The target is the bacterial FHA protein.

Target sequence, its residues cited without a prefix: MVLSKVVTTIGKPGVAVASITKRHQGHVLAHVEGPDRPLLNGTPMGESPVPLKHGDRITLAGTEMQFEQG

Starting antibody Fv, its heavy (H:) and light (L:) chains each numbered sequentially: VH: QVQLVQSGAEVKKPGASVKVSCKASGYTFDEMVLHWVRQAPGQGLEYMGWIIVITGKTNYAQKFQGRVTMTRDTSISTVYMEVRRLRSDDTAVYYCATFKGERHVWGQGTLVTVSS VL: DIVMTQSPSSLSASVGDRVTITCRASQNVGNYLHWYQHEPGKAPKLLIYAAKRLKGGVTSRFSGSGSGTDFTLTISTLQPEDFATYYCLQTYDDTKTFGGGTKVDIK

The two are predicted to dock like this:
Amino acid sequence: MVLSKVVTTIGKPGVAVASITKRHQGHVLAHVEGPDRPLLNGTPMGESPVPLKHGDRITLAGTEMQFEQG
Amino acid sequence: QVQLVQSGAEVKKPGASVKVSCKASGYTFDEMVLHWVRQAPGQGLEYMGWIIVITGKTNYAQKFQGRVTMTRDTSISTVYMEVRRLRSDDTAVYYCATFKGERHVWGQGTLVTVSS
Amino acid sequence: DIVMTQSPSSLSASVGDRVTITCRASQNVGNYLHWYQHEPGKAPKLLIYAAKRLKGGVTSRFSGSGSGTDFTLTISTLQPEDFATYYCLQTYDDTKTFGGGTKVDIK
């Protein structure tokens, strides 16, 4: 997935959603919707947004994606 | 931590429109999907639709398609839900809510009465 | 829309009774099924989310079971504060749907 926008949503809208927001110091993952928190490298993320690093793997509602800084 | 505060009760005539606001506080507004639900007197809970705040994308239940519009104003952390061409059977308490994780937060409800 | 058939629509029970309420979905909703308690004049209160997960702060007298299409809410020992209306909600589909509700009245 290539992130060109300031904010990108991932998942199924209104069902299971996370956002990735571009900030000055990198990208931040947030849980937006759904009963399950996104997994970051296999571990459920906390309630607060978390910074992403190149190569991080994000799982939302059973779909795995990889974050890459271009 | 998230709190949803809705606008006050409204009395409208058939054929008019109503616009209910839902102001979020206590957390990042951009990270929200807001759902709207209503309950008519003596009836169960009826789902109306959702808005993804960050994109403005909406989805409306079929019953409300063409009559309901949801919008947001991120500068004041507020979502609006408008029902047009009101009928007497639109009399209900209208709620905004979130369904994130175990954090299902509901506004206090807004009574809309539609009468001649 | 996914139809949620909730039963019974009402029941009478005494304090101390075990109460079970069921919801059947018209299609598989996985575990995207939630249970609410609702009192007139108040906002609905979440009890169980994702079919079986007890919301923090909710008494363990409430439990949820099932997956897919058949779901049950159980109140193990009914208390005076549990006389309310209960709803299931599916969030699997773009359009969410509630069950018709189950009113639990004092016998």

All structures and binding effects described here are computed, not measured.

Problem: H:Y27 grazes S48, H:K100 lies against V32 and bonds to the H31 backbone, and L:R53 salt-bridges D36. What does H:Y27R+H:K100R+L:R53K do?

Solution: It badly underperforms in silico, so the start remains the parent sequence. No reliable pose emerges to explain why.

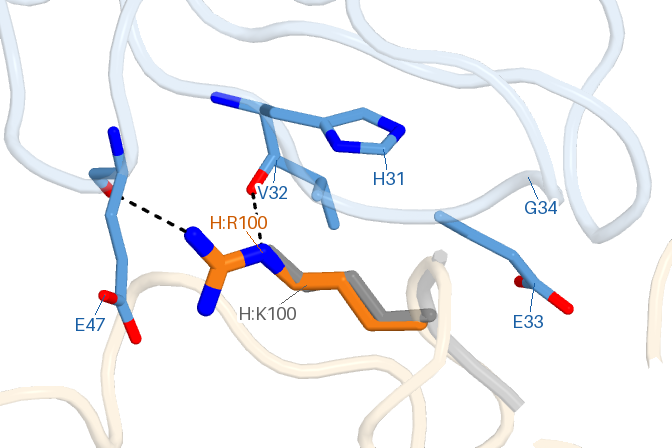
H:K100R near H31, V32 and E33, with old side chains gray, new ones orange and target residues blue. Each close-up shows one of several predicted models, with close polar atoms joined by dashes; the text counts only contacts that most of the models share.

Problem: H:E31 in CDR-H1 rests on A30, and H:T55 in CDR-H2 brushes T9. How does H:E31Y+H:T55I fare?

Solution: The calculation strongly favors it, and it becomes the parent sequence. H:Y31 keeps A30, reaches P49 and hydrogen-bonds to R23, while H:I55 covers V7 and T9. Both probably bury more strand surface, though their shares cannot be separated.

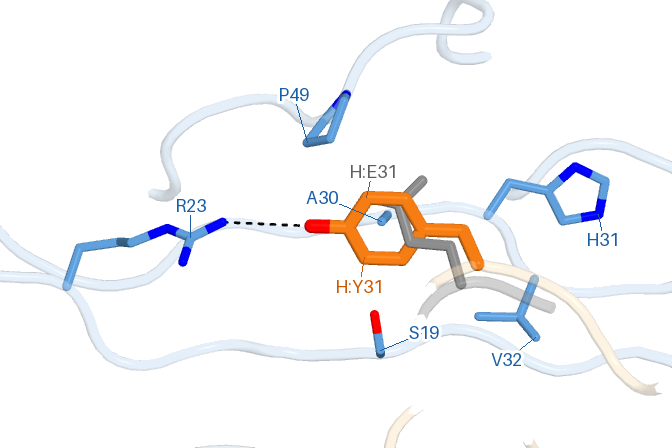
H:E31Y beside R23, A30 and P49.

Problem: H:F99 skims E33 and G34, L:Y32 covers V15 and P35, and L:T91 bonds to the G14 backbone. What about H:F99L+L:Y32D+L:T91V?

Solution: The variant is heavily disfavored and dropped. L:D32 gains a salt bridge to K12 and H:L99 a backbone bond to G34. These apparently cannot repay the lost ring on P35 and the lost hydroxyl at G14.

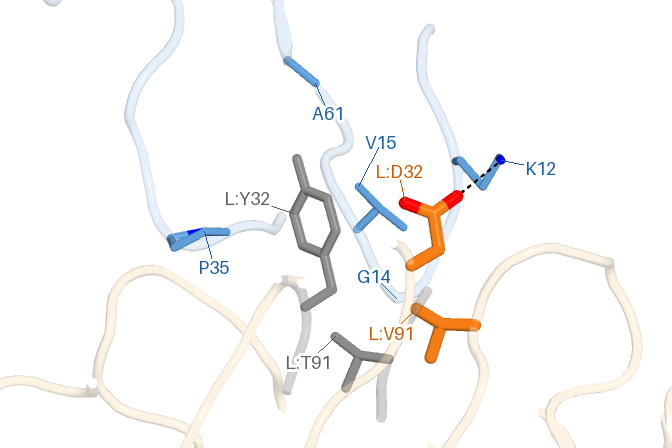
L:T91V and L:Y32D near K12, G14, V15 and P35.

Problem: H:M32 grazes V32, L:Y32 covers V15 and P35, and the L:Y92 backbone bonds to K12. What follows from H:M32F+L:Y32G+L:Y92R?

Solution: It falls far short of the parent sequence in silico. Glycine uncovers V15 and P35, and arginine puts positive charge beside K12. Either could hurt.

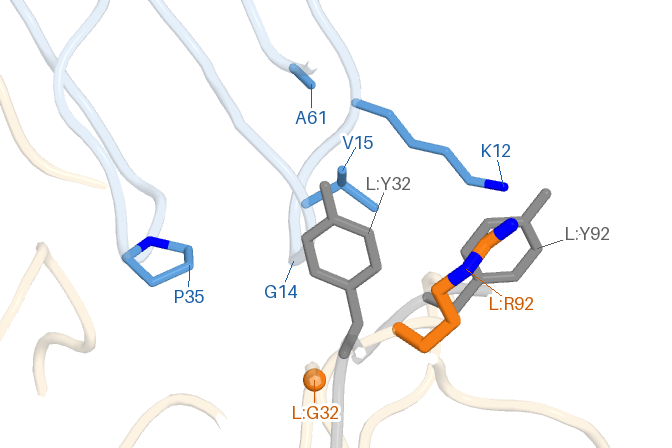
L:Y92R and L:Y32G near K12, V15 and P35.

Problem: H:D30 has no steady contact, H:M32 grazes V32, and H:R103 salt-bridges E47. How does H:D30L+H:M32Y+H:R103N compare?

Solution: It outperforms in silico and is the new parent sequence. The E47 bridge disappears and nothing replaces it, so that bridge seems dispensable. The contacts do not explain the gain.

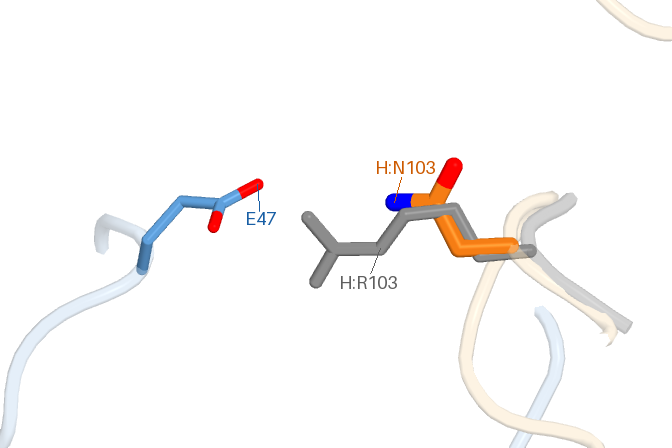
H:R103N near E47.

Problem: H:K57 now has no lasting contact, and L:Y92 holds K12 through its backbone. What does H:K57E+L:Y92E bring?

Solution: The calculation finds it about even, and the parent sequence stays. L:E92 keeps the backbone bond and adds a salt bridge to K12. Exposed charge pairs often gain little over contact with water, which may apply here.

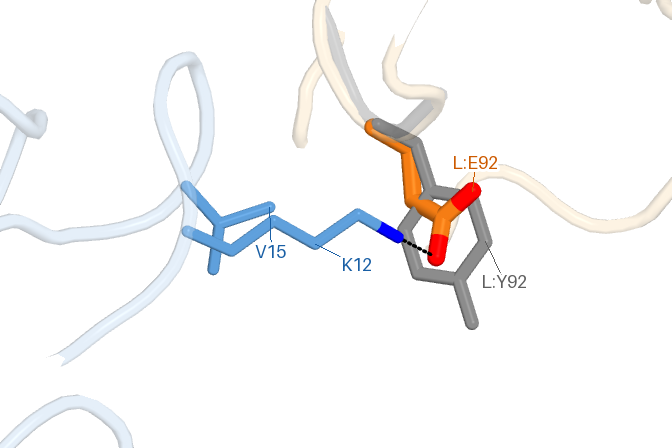
L:Y92E beside K12 and V15.

Problem: H:Y32 brushes V32, H:V53 has no steady partner, and L:Y92 bonds to K12. How does H:Y32N+H:V53I+L:Y92G do?

Solution: It underperforms in silico and is set aside. The K12 bond goes, perhaps because glycine loosens CDR-L3. Elsewhere, E33 trades its hydrogen bond with H:H35 for a salt bridge with L:K96, suggesting a shifted fit.

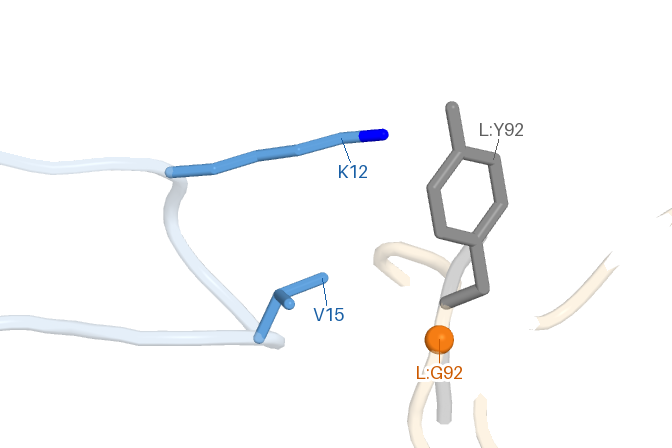
L:Y92G beside K12 and V15.

Problem: H:I52 sits on P13, the framework residue L:Y49 on P35, and L:Y92 bonds to K12. What comes of H:I52V+L:Y49F+L:Y92W?

Solution: The calculation disfavors it, leaving the parent sequence unchanged. All three old contacts fade, and L:T91 loses G14. Even conservative swaps seem able to unsettle the fit against these target loops.

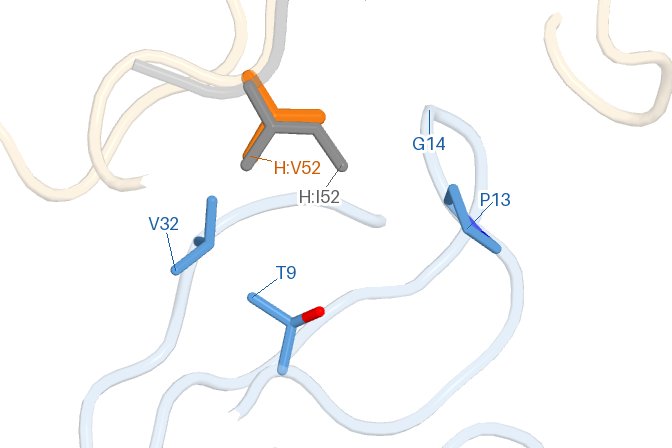
H:I52V near P13, G14 and V32.

Problem: L:A50 in CDR-L2 touches P35, while H:K57 and L:T95 lack steady contacts. What is the effect of H:K57E+L:A50V+L:T95P?

Solution: This variant is favored by the calculation and takes over as the parent sequence. Valine may cover P35 more fully, and proline may stiffen CDR-L3. With no new contact partners, both explanations are tentative.

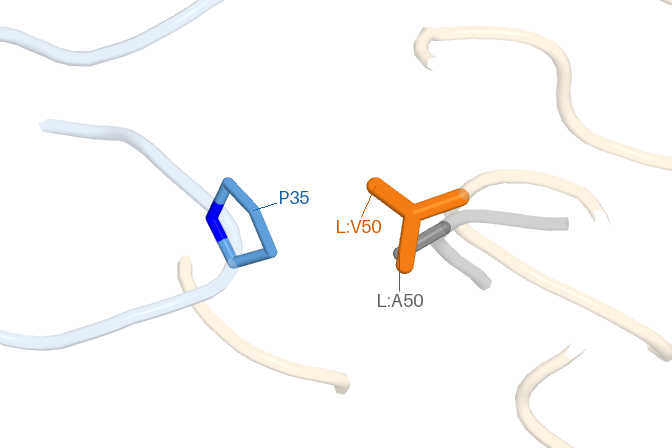
L:A50V beside P35.

Problem: H:Y31 engages R23, A30 and P49, H:Y32 skims V32, and L:Y49 rests on P35. Where does H:Y31K+H:Y32F+L:Y49K land?

Solution: It underperforms by a wide margin in silico and is discarded. H:K31 keeps only A30, and L:K49 hardly reaches P35. Flexible, charged lysines are probably poor substitutes for rings lying against prolines.

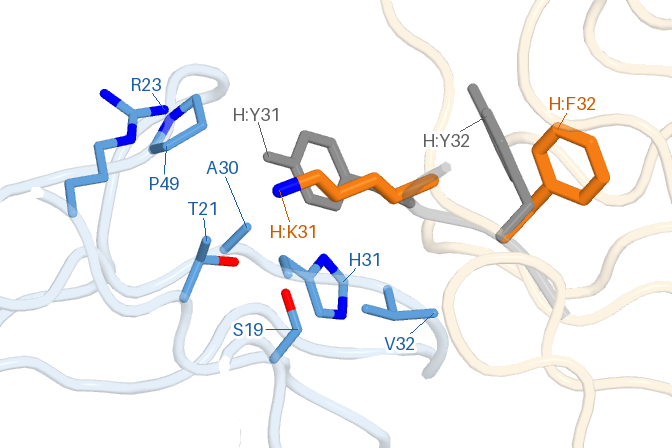
H:Y31K and H:Y32F near R23, A30, V32 and P49.

Problem: With H:Y31 on R23, A30 and P49, and H:Y32 just reaching V32, what does H:Y31E+H:Y32D do?

Solution: The calculation strongly prefers the parent sequence. Despite its opposite charge, H:E31 forms no bridge to R23 and retains only A30. The site appears to reward tyrosine's reach and shape more than charge.

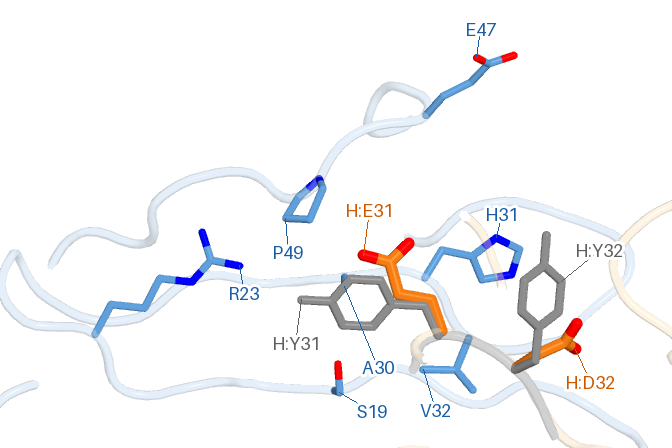
H:Y31E and H:Y32D near R23, A30, V32 and P49.

Problem: H:Y31 spans R23, A30 and P49, H:I54 covers V7 and S19, and H:I55 covers V7 and T9. How about H:Y31Q+H:I54L+H:I55V?

Solution: It underperforms in silico and is not kept. Glutamine loses R23 and P49, and leucine loses S19. H:V55 keeps both partners, making the other swaps likelier causes.

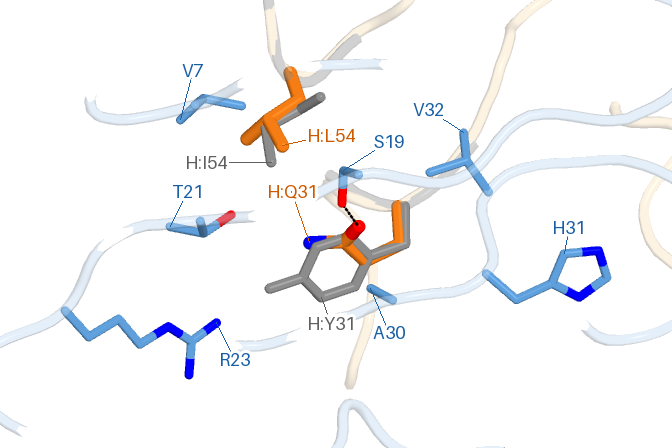
H:Y31Q and H:I54L near V7, S19, R23 and A30.

Problem: H:I52 lies on P13, while H:G101 and L:Y92 make backbone bonds to G34 and K12. What happens with H:I52R+H:G101D+L:Y92F?

Solution: It is sharply disfavored, so the parent sequence stands. Both bonds survive, and H:R52 adds one to the G11 backbone. However, H:D101 sits close to E47, and repulsion between the acids plausibly contributes.

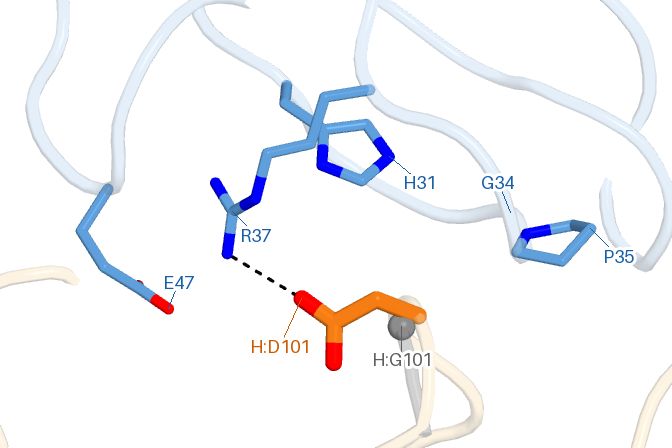
H:G101D near G34 and E47.

Problem: L:Y49 rests on P35, L:R53 salt-bridges D36, and L:D93 grazes K12. How does L:Y49G+L:R53L+L:D93T fare?

Solution: The calculation disfavors it, and it is dropped. None of the new residues holds a steady contact, so the light chain probably has a looser grip on the P35–D36 loop.

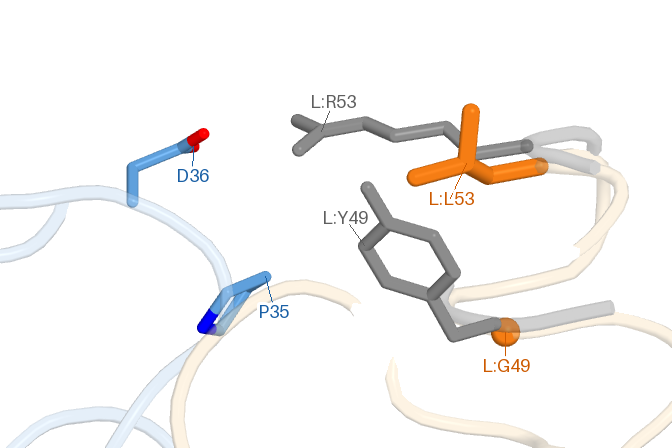
L:R53L and L:Y49G near P35 and D36.

Problem: H:Y31 engages R23, A30 and P49, H:V33 touches E33, and H:H35 hydrogen-bonds to E33. What does H:Y31L+H:V33L+H:H35L yield?

Solution: It greatly underperforms in silico and goes no further. Leucine cannot replace either hydrogen bond, which may leave E33 poorly compensated among nonpolar groups. H:L33 reaches P13, but H:I52 loses it.

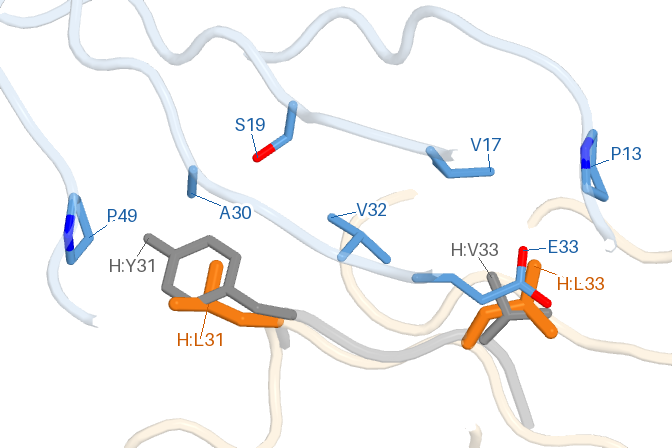
H:Y31L and H:V33L near P13, A30, E33 and P49.

Problem: H:I54 covers V7 and S19, and H:G101 pairs with the G34 backbone. What about H:I54Y+H:G101A?

Solution: The parent sequence outperforms it in silico. Tyrosine keeps V7 but trades S19 for a hydrogen bond to T21, while alanine preserves the G34 bond. Compact packing may matter more here, or the added methyl may strain CDR-H3.

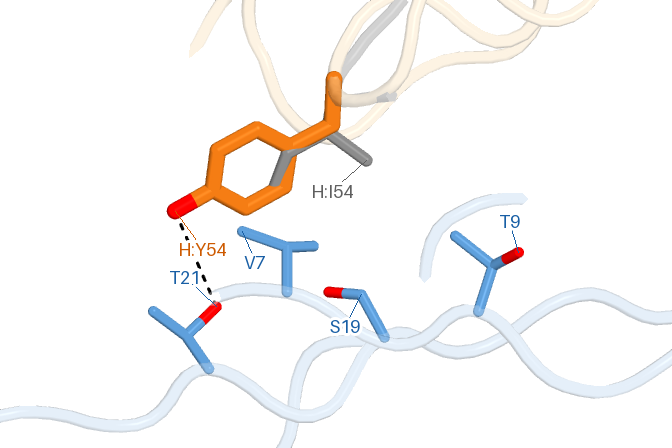
H:I54Y near V7, S19 and T21.

Problem: H:K100 runs along H31, V32 and E33, L:V50 touches P35, and L:R53 bridges to D36. How does H:K100T+L:V50L+L:R53N compare?

Solution: It is strongly disfavored and left behind. Threonine seems too short to line the strand or bond to the H31 backbone, and the D36 bridge vanishes. L:L50 keeps P35 but may crowd it, since L:Y32 and L:Y49 both let go.

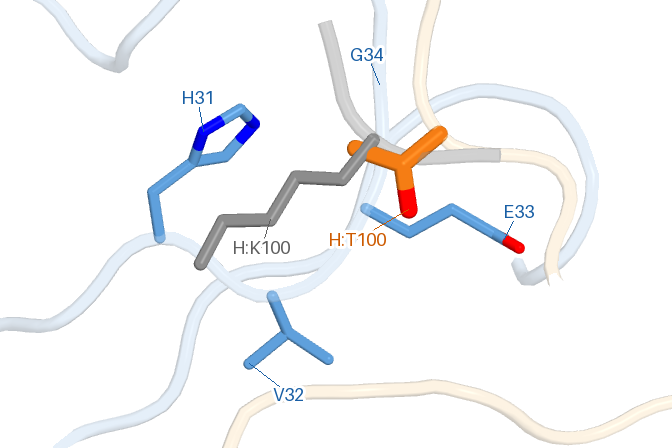
H:K100T beside H31, V32 and E33.

Problem: H:I54 covers V7 and S19, and the H:G101 and L:Y92 backbones bond to G34 and K12. What results from H:I54R+H:G101F+L:Y92L?

Solution: It underperforms severely in silico, and the parent sequence is retained. Both backbone bonds persist, arginine trades S19 for a bond to T21, and phenylalanine reaches H31, D36 and R37. H:K100 loses E33, so the added bulk may distort the fit.

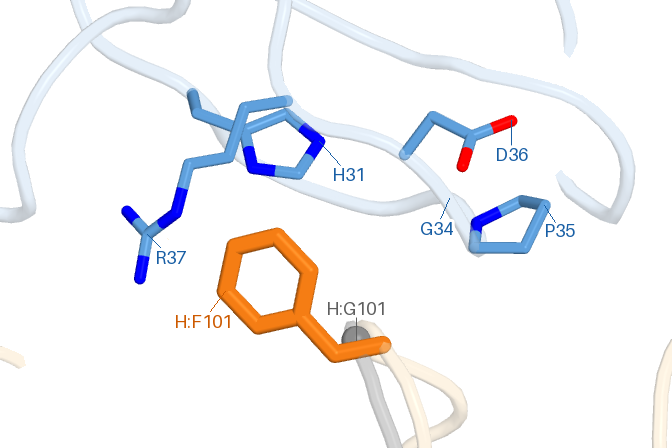
H:G101F near H31, G34, D36 and R37.

The best design overall, strongly favored over the start and with a confidently predicted interface, carries H:D30L+H:E31Y+H:M32Y+H:T55I+H:K57E+H:R103N+L:A50V+L:T95P.

Final sequence: VH: QVQLVQSGAEVKKPGASVKVSCKASGYTFLYYVLHWVRQAPGQGLEYMGWIIVIIGETNYAQKFQGRVTMTRDTSISTVYMEVRRLRSDDTAVYYCATFKGENHVWGQGTLVTVSS VL: DIVMTQSPSSLSASVGDRVTITCRASQNVGNYLHWYQHEPGKAPKLLIYVAKRLKGGVTSRFSGSGSGTDFTLTISTLQPEDFATYYCLQTYDDPKTFGGGTKVDIK

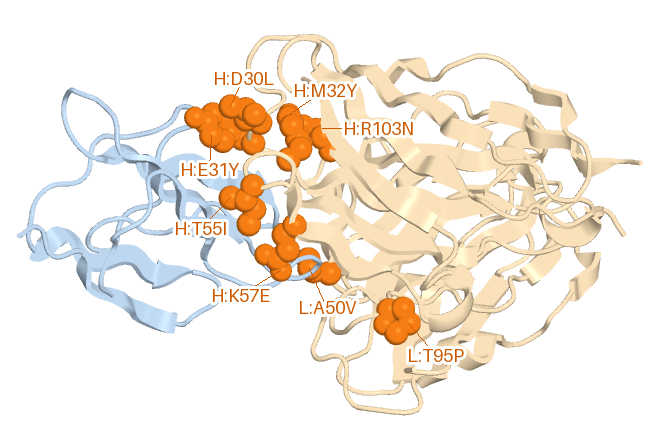
The final complex, with the target pale blue, the binder pale orange and side chains changed from the start as orange spheres.

Because the swaps come in groups, preferences at single positions are inferences. On the target's strands, the predictions favor tyrosine at H:31 for R23, A30 and P49, and branched nonpolar residues at H:54 and H:55 over V7, T9 and S19. They also favor the long lysine at H:100 along H31 to E33, and histidine at H:35 as a polar partner for E33.

On the loops, they favor H:W50 and H:I52 against P13, with L:Y32, L:Y49 and L:V50 around P35 and L:R53 paired with D36. Hydrogen bonds complete the site, from H:G101 to G34, L:T91 to G14, L:Y92 to K12 and L:K96 to P13.

The predictions argue against removing the contacting tyrosines, enlarging H:G101, or placing like charges beside K12 or E47. Variants that add a salt bridge to K12 bring no predicted gain, so preserving close packing and backbone bonds looks the better priority.